Q: The target is a bacterial mRNA interferase: MVKEFEVYLVNLDPTVGLEIKKTRPCVVLSSAEMNSVLGTVIIAPMTTTLRGYPSRLEIRFQSKFCEICLDQIRAVDESRLSKNSLGRLKQEDIDEVKDTMVEMFKL

The starting binder is an antibody Fv: VH: QVQLVQSGAEVKKPGSSVKVSCKASGGILNNQRISWVRQAPGQGLEYLGYINLFNGRPNYNEKFKGRVTITADKSTSTAYMELSSLRSEDTAVYYCARPVLDEEDDSNYAFVWGQGTMVTVSS VL: DVVMTQSPLSLPVTLGQPASISCRSSQSLLDSDGNTYLNWFQQRPGQSPRRLIYKVSNRVSGVPDRFSGSGSGTDFTLKISRVEAEDVGVYYCMQFEPKRWTFGQGTKLEIK

Computed backbone of the complex, before any changes:
Amino acid sequence: MVKEFEVYLVNLDPTVGLEIKKTRPCVVLSSAEMNSVLGTVIIAPMTTTLRGYPSRLEIRFQSKFCEICLDQIRAVDESRLSKNSLGRLKQEDIDEVKDTMVEMFKL
Amino acid sequence: QVQLVQSGAEVKKPGSSVKVSCKASGGILNNQRISWVRQAPGQGLEYLGYINLFNGRPNYNEKFKGRVTITADKSTSTAYMELSSLRSEDTAVYYCARPVLDEEDDSNYAFVWGQGTMVTVSS
Amino acid sequence: DVVMTQSPLSLPVTLGQPASISCRSSQSLLDSDGNTYLNWFQQRPGQSPRRLIYKVSNRVSGVPDRFSGSGSGTDFTLKISRVEAEDVGVYYCMQFEPKRWTFGQGTKLEIK
């Protein structure tokens, strides 16, 4: 079962233009309940190339600097995800992701 | 081009509060976090915490939790640090500082520092 | 909690002589990406801190080549090959993390 705020390696290709590409860590944003029903998951890519956009959150995940790229949220088929989770975000980072999405979508 | 400009020096009595401002300029900013650091006379640098200007979320050094309040005004790109129940040992220069993308290395951060605000607590 | 410990805390140096400042961390600073985000800052009297070295050994553009950084894991060193009058100030090692900055106590460099 794919759970929210867990990180998986996700194959993002094919892509177009400025879409973040390659196989890379992505955090799952959709709830485990929805994931189990739909067969797709909503994810945000993580990158070590820092851009600092307001929609990008700098975190340290498993000792790496990276940005969670909330401007590049997408739905992907669950078959694109690695078999095993790389781990869960720290609660501080989860809370910040939620607050950033609220501001980003003007909720 | 990124600049941080702080409010002027303050003299305060013990038991009162102080609120220092830090205005960020230089357009759309790469990292939205403004951090606060202080330095007592003849002492080292001490980290107080930060605020994210975009989402308004502060984070505090546990040592100061309960006495420090960090807020922001997103419309003016200004962060504020308020320290309450002042004591003489709170006499220090208070700096704001901001991580910015490092032109030397795009997987790293450089730092922009405000000019510092002297806060003197005396009876 | 990571603790950064500098030695010496006071460093009187004769002009033109070398200087060496040690910084030790309570935990390894080596990240899984192979980088170590250890900075060295200089604070001249009356000024805000200025970054000299990033990622242990990389000199910031405009910093004189007499400054060098080295080390790994828990042990780091800033060296000044030939101290000049303008080098007077306090030097700090600092670990940068997105949610927490950790400074050493500082080393005050003075000309004898």
């Amino acid at each position: 079962m794919v759970k929210e705020f867990e990180v998986y390696l996700v194959n993002l290709d094919p892509t177009v233009g400025l879409e973040i590409k390659k196989t890379r860590p992505c955090v799952v944003l959709s709830s485990a309940e929805m994931n189990s029903v739909l067969g797709t998951v909503i994810i945000a890519p993580m990158t070590t190339t820092l851009r600092g956009y307001p929609s990008r959150l700098e975190i340290r995940f498993q000792s790496k600097f990276c940005e969670i790229c909330l401007d590049q949220i997408r739905a992907v088929d669950e078959s694109r995800l690695s078999k095993n989770s790389l781990g869960r975000l720290k609660q501080e980072d989860i809370d910040e992701v939620k607050d950033t999405m609220v501001e980003m979508f003007k909720l | 081009q990124v600049q941080l400009v702080q409010s002027g020096a303050e003299v305060k009595k013990p038991g009162s509060s102080v609120k220092v401002s830090c205005k960020a300029s230089g357009g759309i900013l790469n990292n939205q976090r403004i951090s606060w650091v202080r330095q007592a006379p003849g002492q080292g640098l001490e980290y107080l915490g930060y605020i994210n200007l975009f989402n308004g979320r502060p984070n505090y050094n546990e040592k100061f939790k309960g006495r420090v309040t960090i807020t922001a005004d997103k419309s003016t790109s200004t962060a504020y640090m308020e320290l309450s129940s002042l004591r003489s040992e709170d006499t220090a220069v208070y700096y704001c500082a901001r991580p910015v993308l490092d032109e030397e290395d795009d997987s790293n951060y450089a730092f922009v520092w405000g000019q510092g605000t002297m806060v003197t607590v005396s009876s | 909690d990571v603790v950064m410990t500098q030695s010496p805390l006071s460093l009187p140096v004769t002009l033109g002589q070398p200087a060496s400042i040690s910084c030790r961390s309570s935990q390894s600073l080596l990240d899984s990406d192979g980088n170590t985000y250890l900075n060295w800052f200089q604070q001249r009297p009356g000024q805000s801190p200025r970054r000299l070295i990033y990622k242990v050994s990389n000199r910031v553009s405009g910093v004189p080549d007499r400054f060098s950084g080295s080390g790994s894991g828990t042990d780091f060193t800033l060296k000044i090959s030939r101290v000049e009058a303008e080098d007077v100030g306090v030097y700090y090692c600092m670990q940068f993390e997105p949610k927490r900055w950790t400074f050493g106590q500082g080393t005050k460099l003075e000309i004898k």

How does it sit on the target?

A: Nothing here is measured in a lab: the structures are predicted, and each effect is judged from the computed interface. H: and L: mark the antibody's heavy and light chains, unprefixed residues are the target's, and numbering is sequential along each chain.

CDR-H2 lies along an acidic helix running from Glu92 to Met104. CDR-H1 hydrogen-bonds to Glu58 on a strand, and CDR-H3 rests against Leu50 and Arg51 in a loop. The light chain gathers around Arg60 and Phe65, while L:Lys99 forms salt bridges with Asp93 and Glu96. Each trial is compared with the reference, the best design so far.

Q: What does L:p.Phe96Ala do in the first trial?

A: It is predicted to impair binding severely. L:Phe96 in CDR-L3 lies against Phe65, and with alanine the antibody cannot be placed reliably. A methyl group probably cannot replace the packing between aromatic rings.

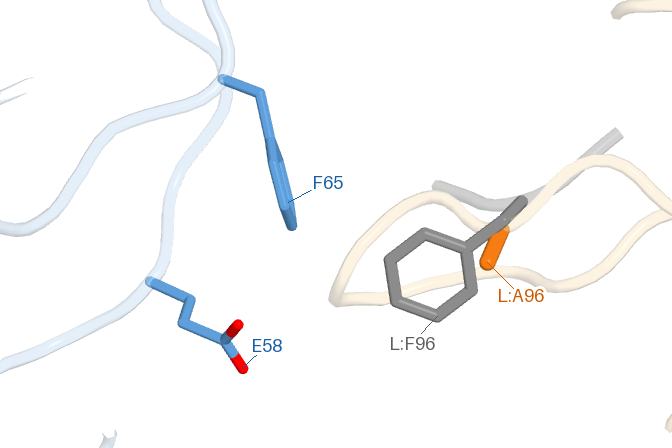
L:p.Phe96Ala is shown with the old side chain in gray, the new one in orange, and target residues Glu58 and Phe65 in blue. In every panel, a dashed line is a polar contact in that particular model; some don't hold up in repeat predictions, and the text doesn't count them.

Q: What about H:p.Arg33Tyr?

A: Predicted affinity falls sharply. H:Arg33 in CDR-H1 hydrogen-bonds to the backbone of Glu58. The variant has no dependable binding position, but a rigid, neutral ring plausibly suits this acidic patch less well than a flexible, positive side chain.

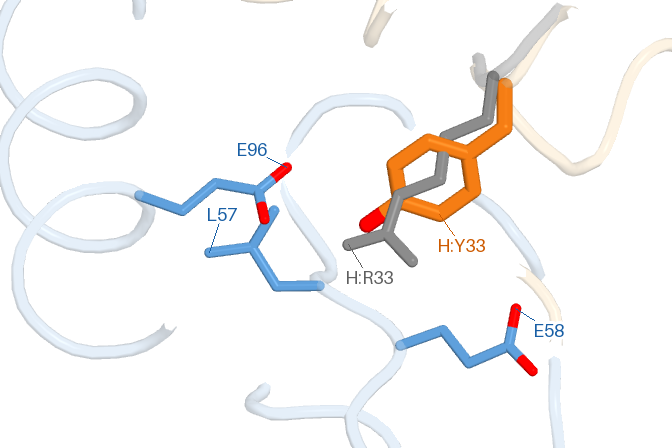
H:p.Arg33Tyr is overlaid on the reference pose beside Leu57, Glu58 and Glu96.

Q: And H:p.Arg33Asn together with H:p.Tyr109Glu?

A: The pair is predicted to impair binding greatly. In the reference, H:Arg33 holds the Glu58 backbone and H:Tyr109 in CDR-H3 leans on Leu50 and Glu58; the variant's contacts are too uncertain to describe. Removing a positive charge and adding a negative one near Glu58 may be unfavorable, though this trial cannot divide the blame.

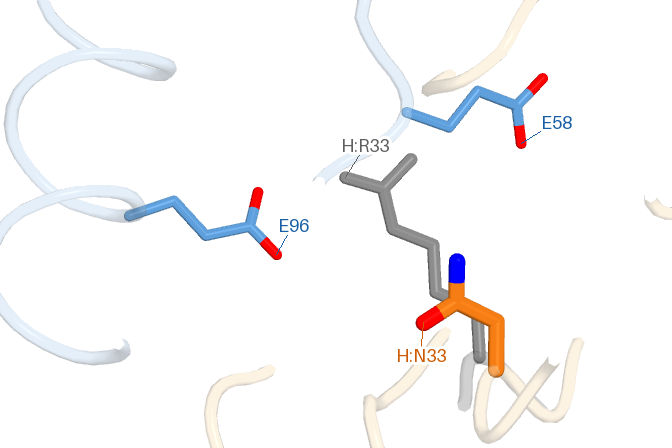
H:p.Arg33Asn is overlaid on the reference pose near Glu58 and Glu96.

Q: How does H:p.Asn31Leu fare?

A: Predicted affinity falls a long way. H:Asn31 in CDR-H1 donates a hydrogen bond to Glu58, which leucine's side chain cannot do. No trustworthy complex emerges, perhaps because a hydrophobic group is a poor neighbor for that carboxylate.

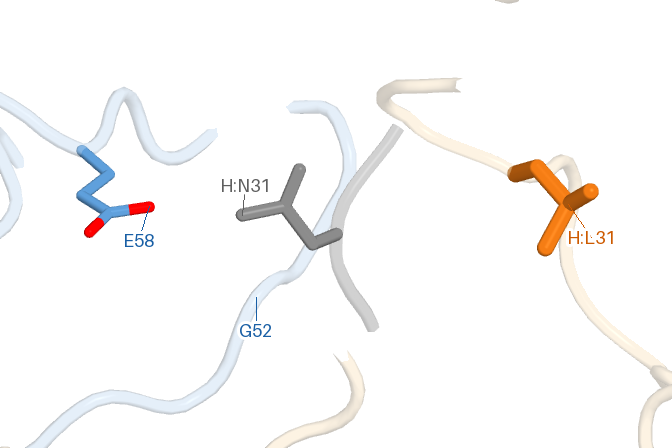
H:p.Asn31Leu is superposed on the reference pose with Gly52 and Glu58.

Q: And H:p.Asn31Asp, at the same position?

A: This too is predicted to impair binding severely, leaving the antibody's placement unresolved. Aspartate has nearly the shape of asparagine, so the likely trouble is chemical: a negative charge replaces the hydrogen-bond donor facing Glu58. The starting design remains the reference.

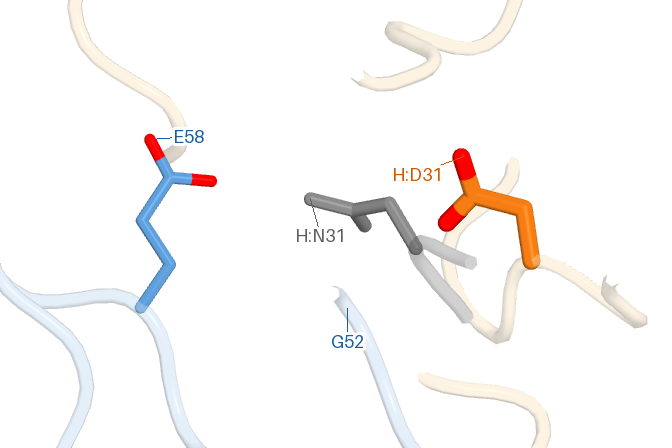
H:p.Asn31Asp is superposed on the reference pose with Gly52 and Glu58.

Q: What happens with H:p.Arg57His?

A: Predicted affinity rises greatly, and this variant becomes the reference. H:Arg57 in CDR-H2 lies against Asp95 and Glu96 and forms a salt bridge with Asp99. Histidine nestles against the same residues and hydrogen-bonds to Asp99.

Elsewhere, H:Tyr50 gains packing and a hydrogen bond with Glu96, H:Asn55 loses its bond to Glu96, and L:Asp31 gains one to the Phe65 backbone. The compact ring may let the loop settle better on the helix, suggesting that fit can outweigh a salt bridge even on an acidic surface.

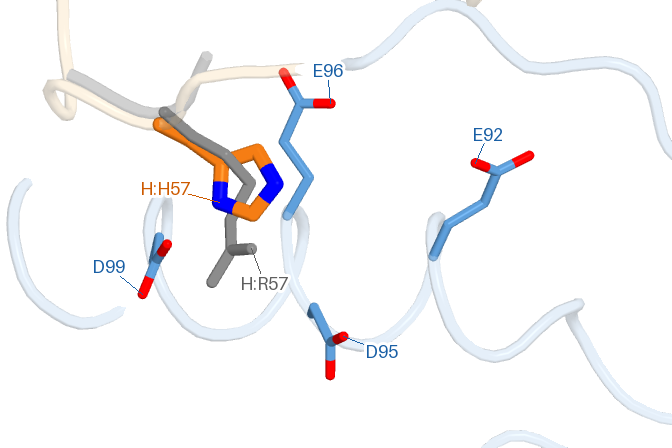
H:p.Arg57His appears with Glu92, Asp95, Glu96 and Asp99.

Q: What is the effect of H:p.Asp106Ser?

A: Predicted binding is about the same, so the reference stands. H:Asp106 in CDR-H3 makes a main-chain hydrogen bond with the Leu50 backbone, whereas serine only grazes Leu50. H:Tyr109 also loses its contact with Phe65 and its hydrogen bond to Glu67. These interactions seem to contribute little.

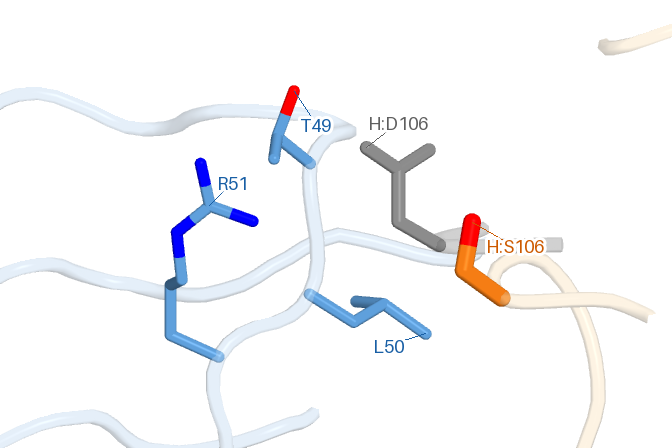
H:p.Asp106Ser is drawn beside Thr49, Leu50 and Arg51.

Q: How about H:p.Asn31Ser?

A: It is predicted to improve binding, and joins H:His57 in the reference. The asparagine hydrogen-bonds to Glu58 and, backbone to backbone, to Gly52; serine keeps only the Glu58 bond. H:Arg33 now presses against Glu58, while the bonds from H:Tyr109 to Glu67 and from L:Asp31 to the Phe65 backbone disappear. Taken with leucine and aspartate, this suggests that the position suits a small, neutral hydrogen-bond donor.

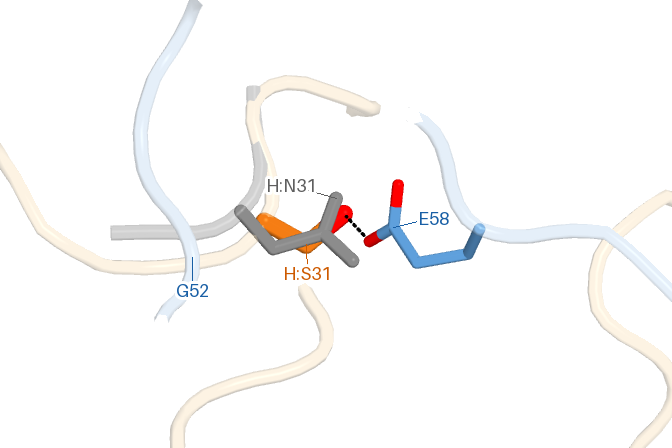
H:p.Asn31Ser is shown with Gly52 and Glu58.

Q: What comes of combining H:p.Asn55Ser and L:p.Glu97Asp?

A: Predicted affinity rises, and both substitutions enter the reference. H:Asn55 in CDR-H2 touches Asp99 and Thr100 and hydrogen-bonds to the latter; serine retains just the Asp99 contact. In CDR-L3, L:Asp97 keeps the salt bridge to Arg60 without the glutamate's packing against it. Shorter side chains may ease crowding, but the contacts do not explain the gain, and neither substitution can be credited alone.

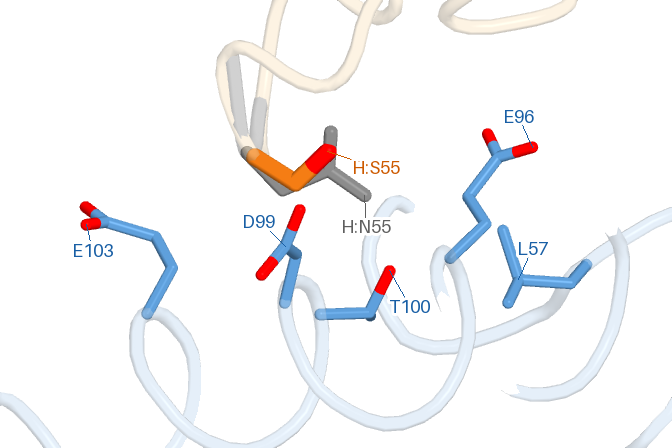
H:p.Asn55Ser appears among Leu57, Glu96, Asp99, Thr100 and Glu103.

Q: What does H:p.Val100Thr do?

A: Predicted affinity holds about steady, and the reference keeps valine. Neither side chain at this CDR-H3 position makes lasting contact with the target, which probably explains why a similarly shaped polar residue is tolerated.

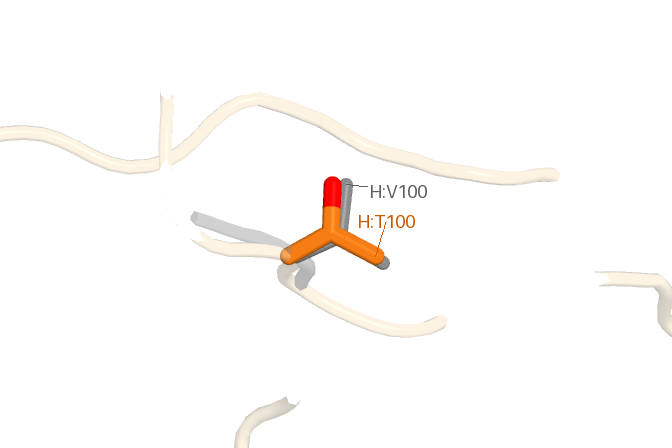
H:p.Val100Thr is shown with no target residue near enough to draw.

Q: And H:p.Phe54Tyr?

A: There is no clear change in predicted binding, so phenylalanine stays. Either ring in CDR-H2 sits against Pro54, Thr100, Glu103 and Met104. The ring appears to do the work, with the added hydroxyl finding no hydrogen-bond partner on the target.

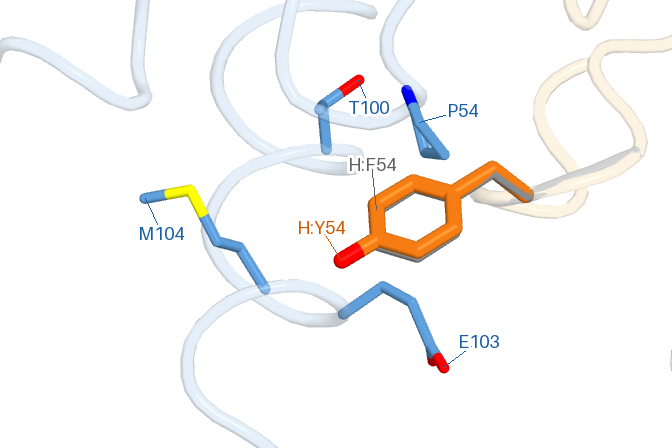
H:p.Phe54Tyr is drawn with Pro54, Thr100, Glu103 and Met104.

Q: How does H:p.Asp106Pro compare?

A: It is roughly level with the reference in predicted affinity and is not kept. The backbone hydrogen bond with Leu50 gives way to a glancing contact. As with serine, that bond seems dispensable, and the loop apparently accommodates proline's rigidity.

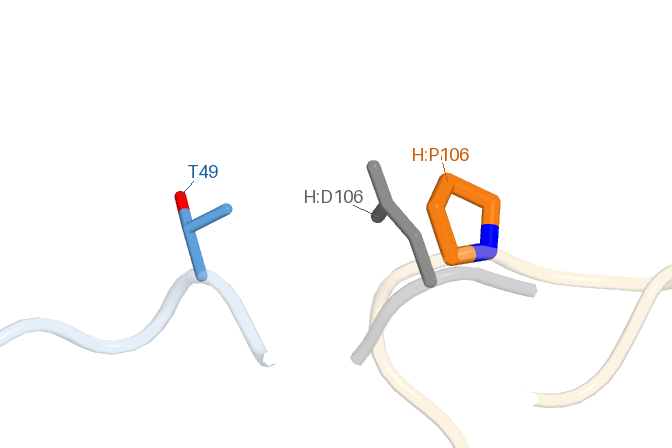
H:p.Asp106Pro is shown near Thr49.

Q: What about H:p.Arg33Asn by itself?

A: It is predicted to impair binding, so arginine stays. In the current reference, H:Arg33 lies against Glu58, bonds to its backbone and forms a salt bridge with Glu96. Asparagine hydrogen-bonds to Glu58 but gives up Glu96, and H:Asn52 loses its own bond to Glu96 too.

Arginine's reach and charge probably let it link strand and helix, consistent with tyrosine also faring poorly. The drop is milder than in the trial that includes H:p.Tyr109Glu, but the references differ, so that substitution's share remains unknown.

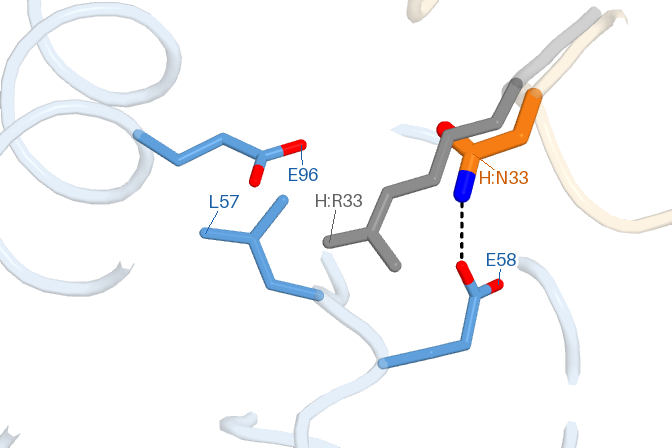
H:p.Arg33Asn appears with Leu57, Glu58 and Glu96.

Q: And H:p.Asp106Glu?

A: Predicted binding is essentially unchanged, and the reference stands. Glutamate keeps the charge but loses the backbone bond with Leu50, merely brushing Leu50 and Arg51. With serine, proline and glutamate all tolerated, this position looks peripheral.

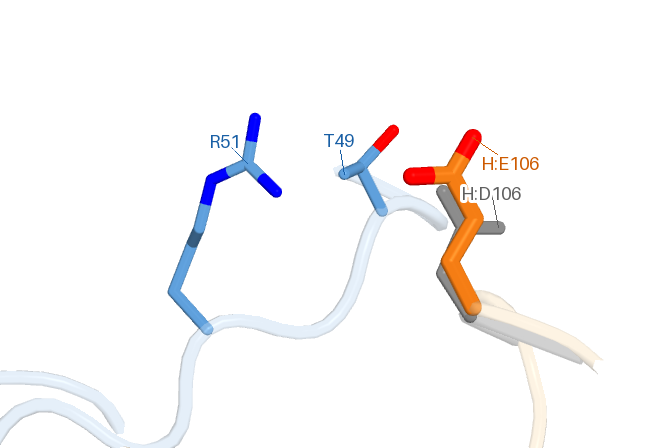
H:p.Asp106Glu is drawn beside Thr49 and Arg51.

Q: Which design ranks best overall?

A: The one carrying H:p.Asn31Ser, H:p.Asn55Ser, H:p.Arg57His and L:p.Glu97Asp. Its predicted binding is far better than the starting design's, and its interface is modelled with confidence.

Its sequence is: VH: QVQLVQSGAEVKKPGSSVKVSCKASGGILNSQRISWVRQAPGQGLEYLGYINLFSGHPNYNEKFKGRVTITADKSTSTAYMELSSLRSEDTAVYYCARPVLDEEDDSNYAFVWGQGTMVTVSS VL: DVVMTQSPLSLPVTLGQPASISCRSSQSLLDSDGNTYLNWFQQRPGQSPRRLIYKVSNRVSGVPDRFSGSGSGTDFTLKISRVEAEDVGVYYCMQFDPKRWTFGQGTKLEIK

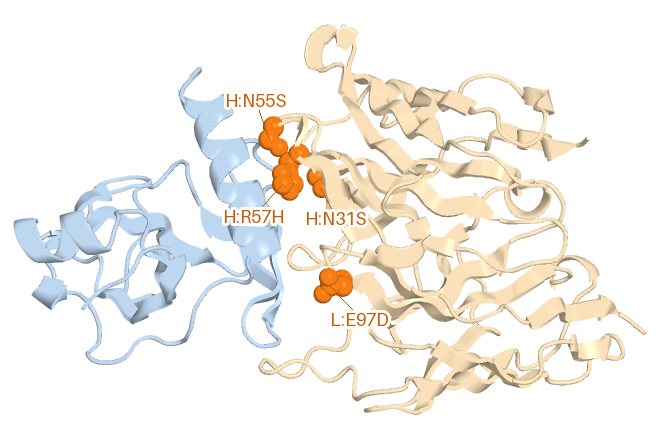
The whole complex shows the target in pale blue, the binder in pale orange, and side chains that differ from the start as orange spheres.

Q: What does this target want from a binder?

A: Around Glu58, the predictions favor a small, neutral donor such as H:Ser31 and the long, positive H:Arg33, which also reaches Glu96. Along the acidic helix they favor histidine over arginine at H:57, accompanied by hydrogen bonds from H:Tyr50 and H:Asn52. An aromatic ring is favored at L:96 against Phe65, while phenylalanine and tyrosine serve about equally at H:54. The shorter H:Ser55 and L:Asp97 are favored as a pair, with the negative charge beside Arg60 retained.

The substitutions tried at H:100 and H:106 make little difference. The predictions argue against a hydrophobic or acidic side chain at H:31, against cutting back the ring at L:96, and against replacing H:Arg33, whether alone or alongside an acid at H:109.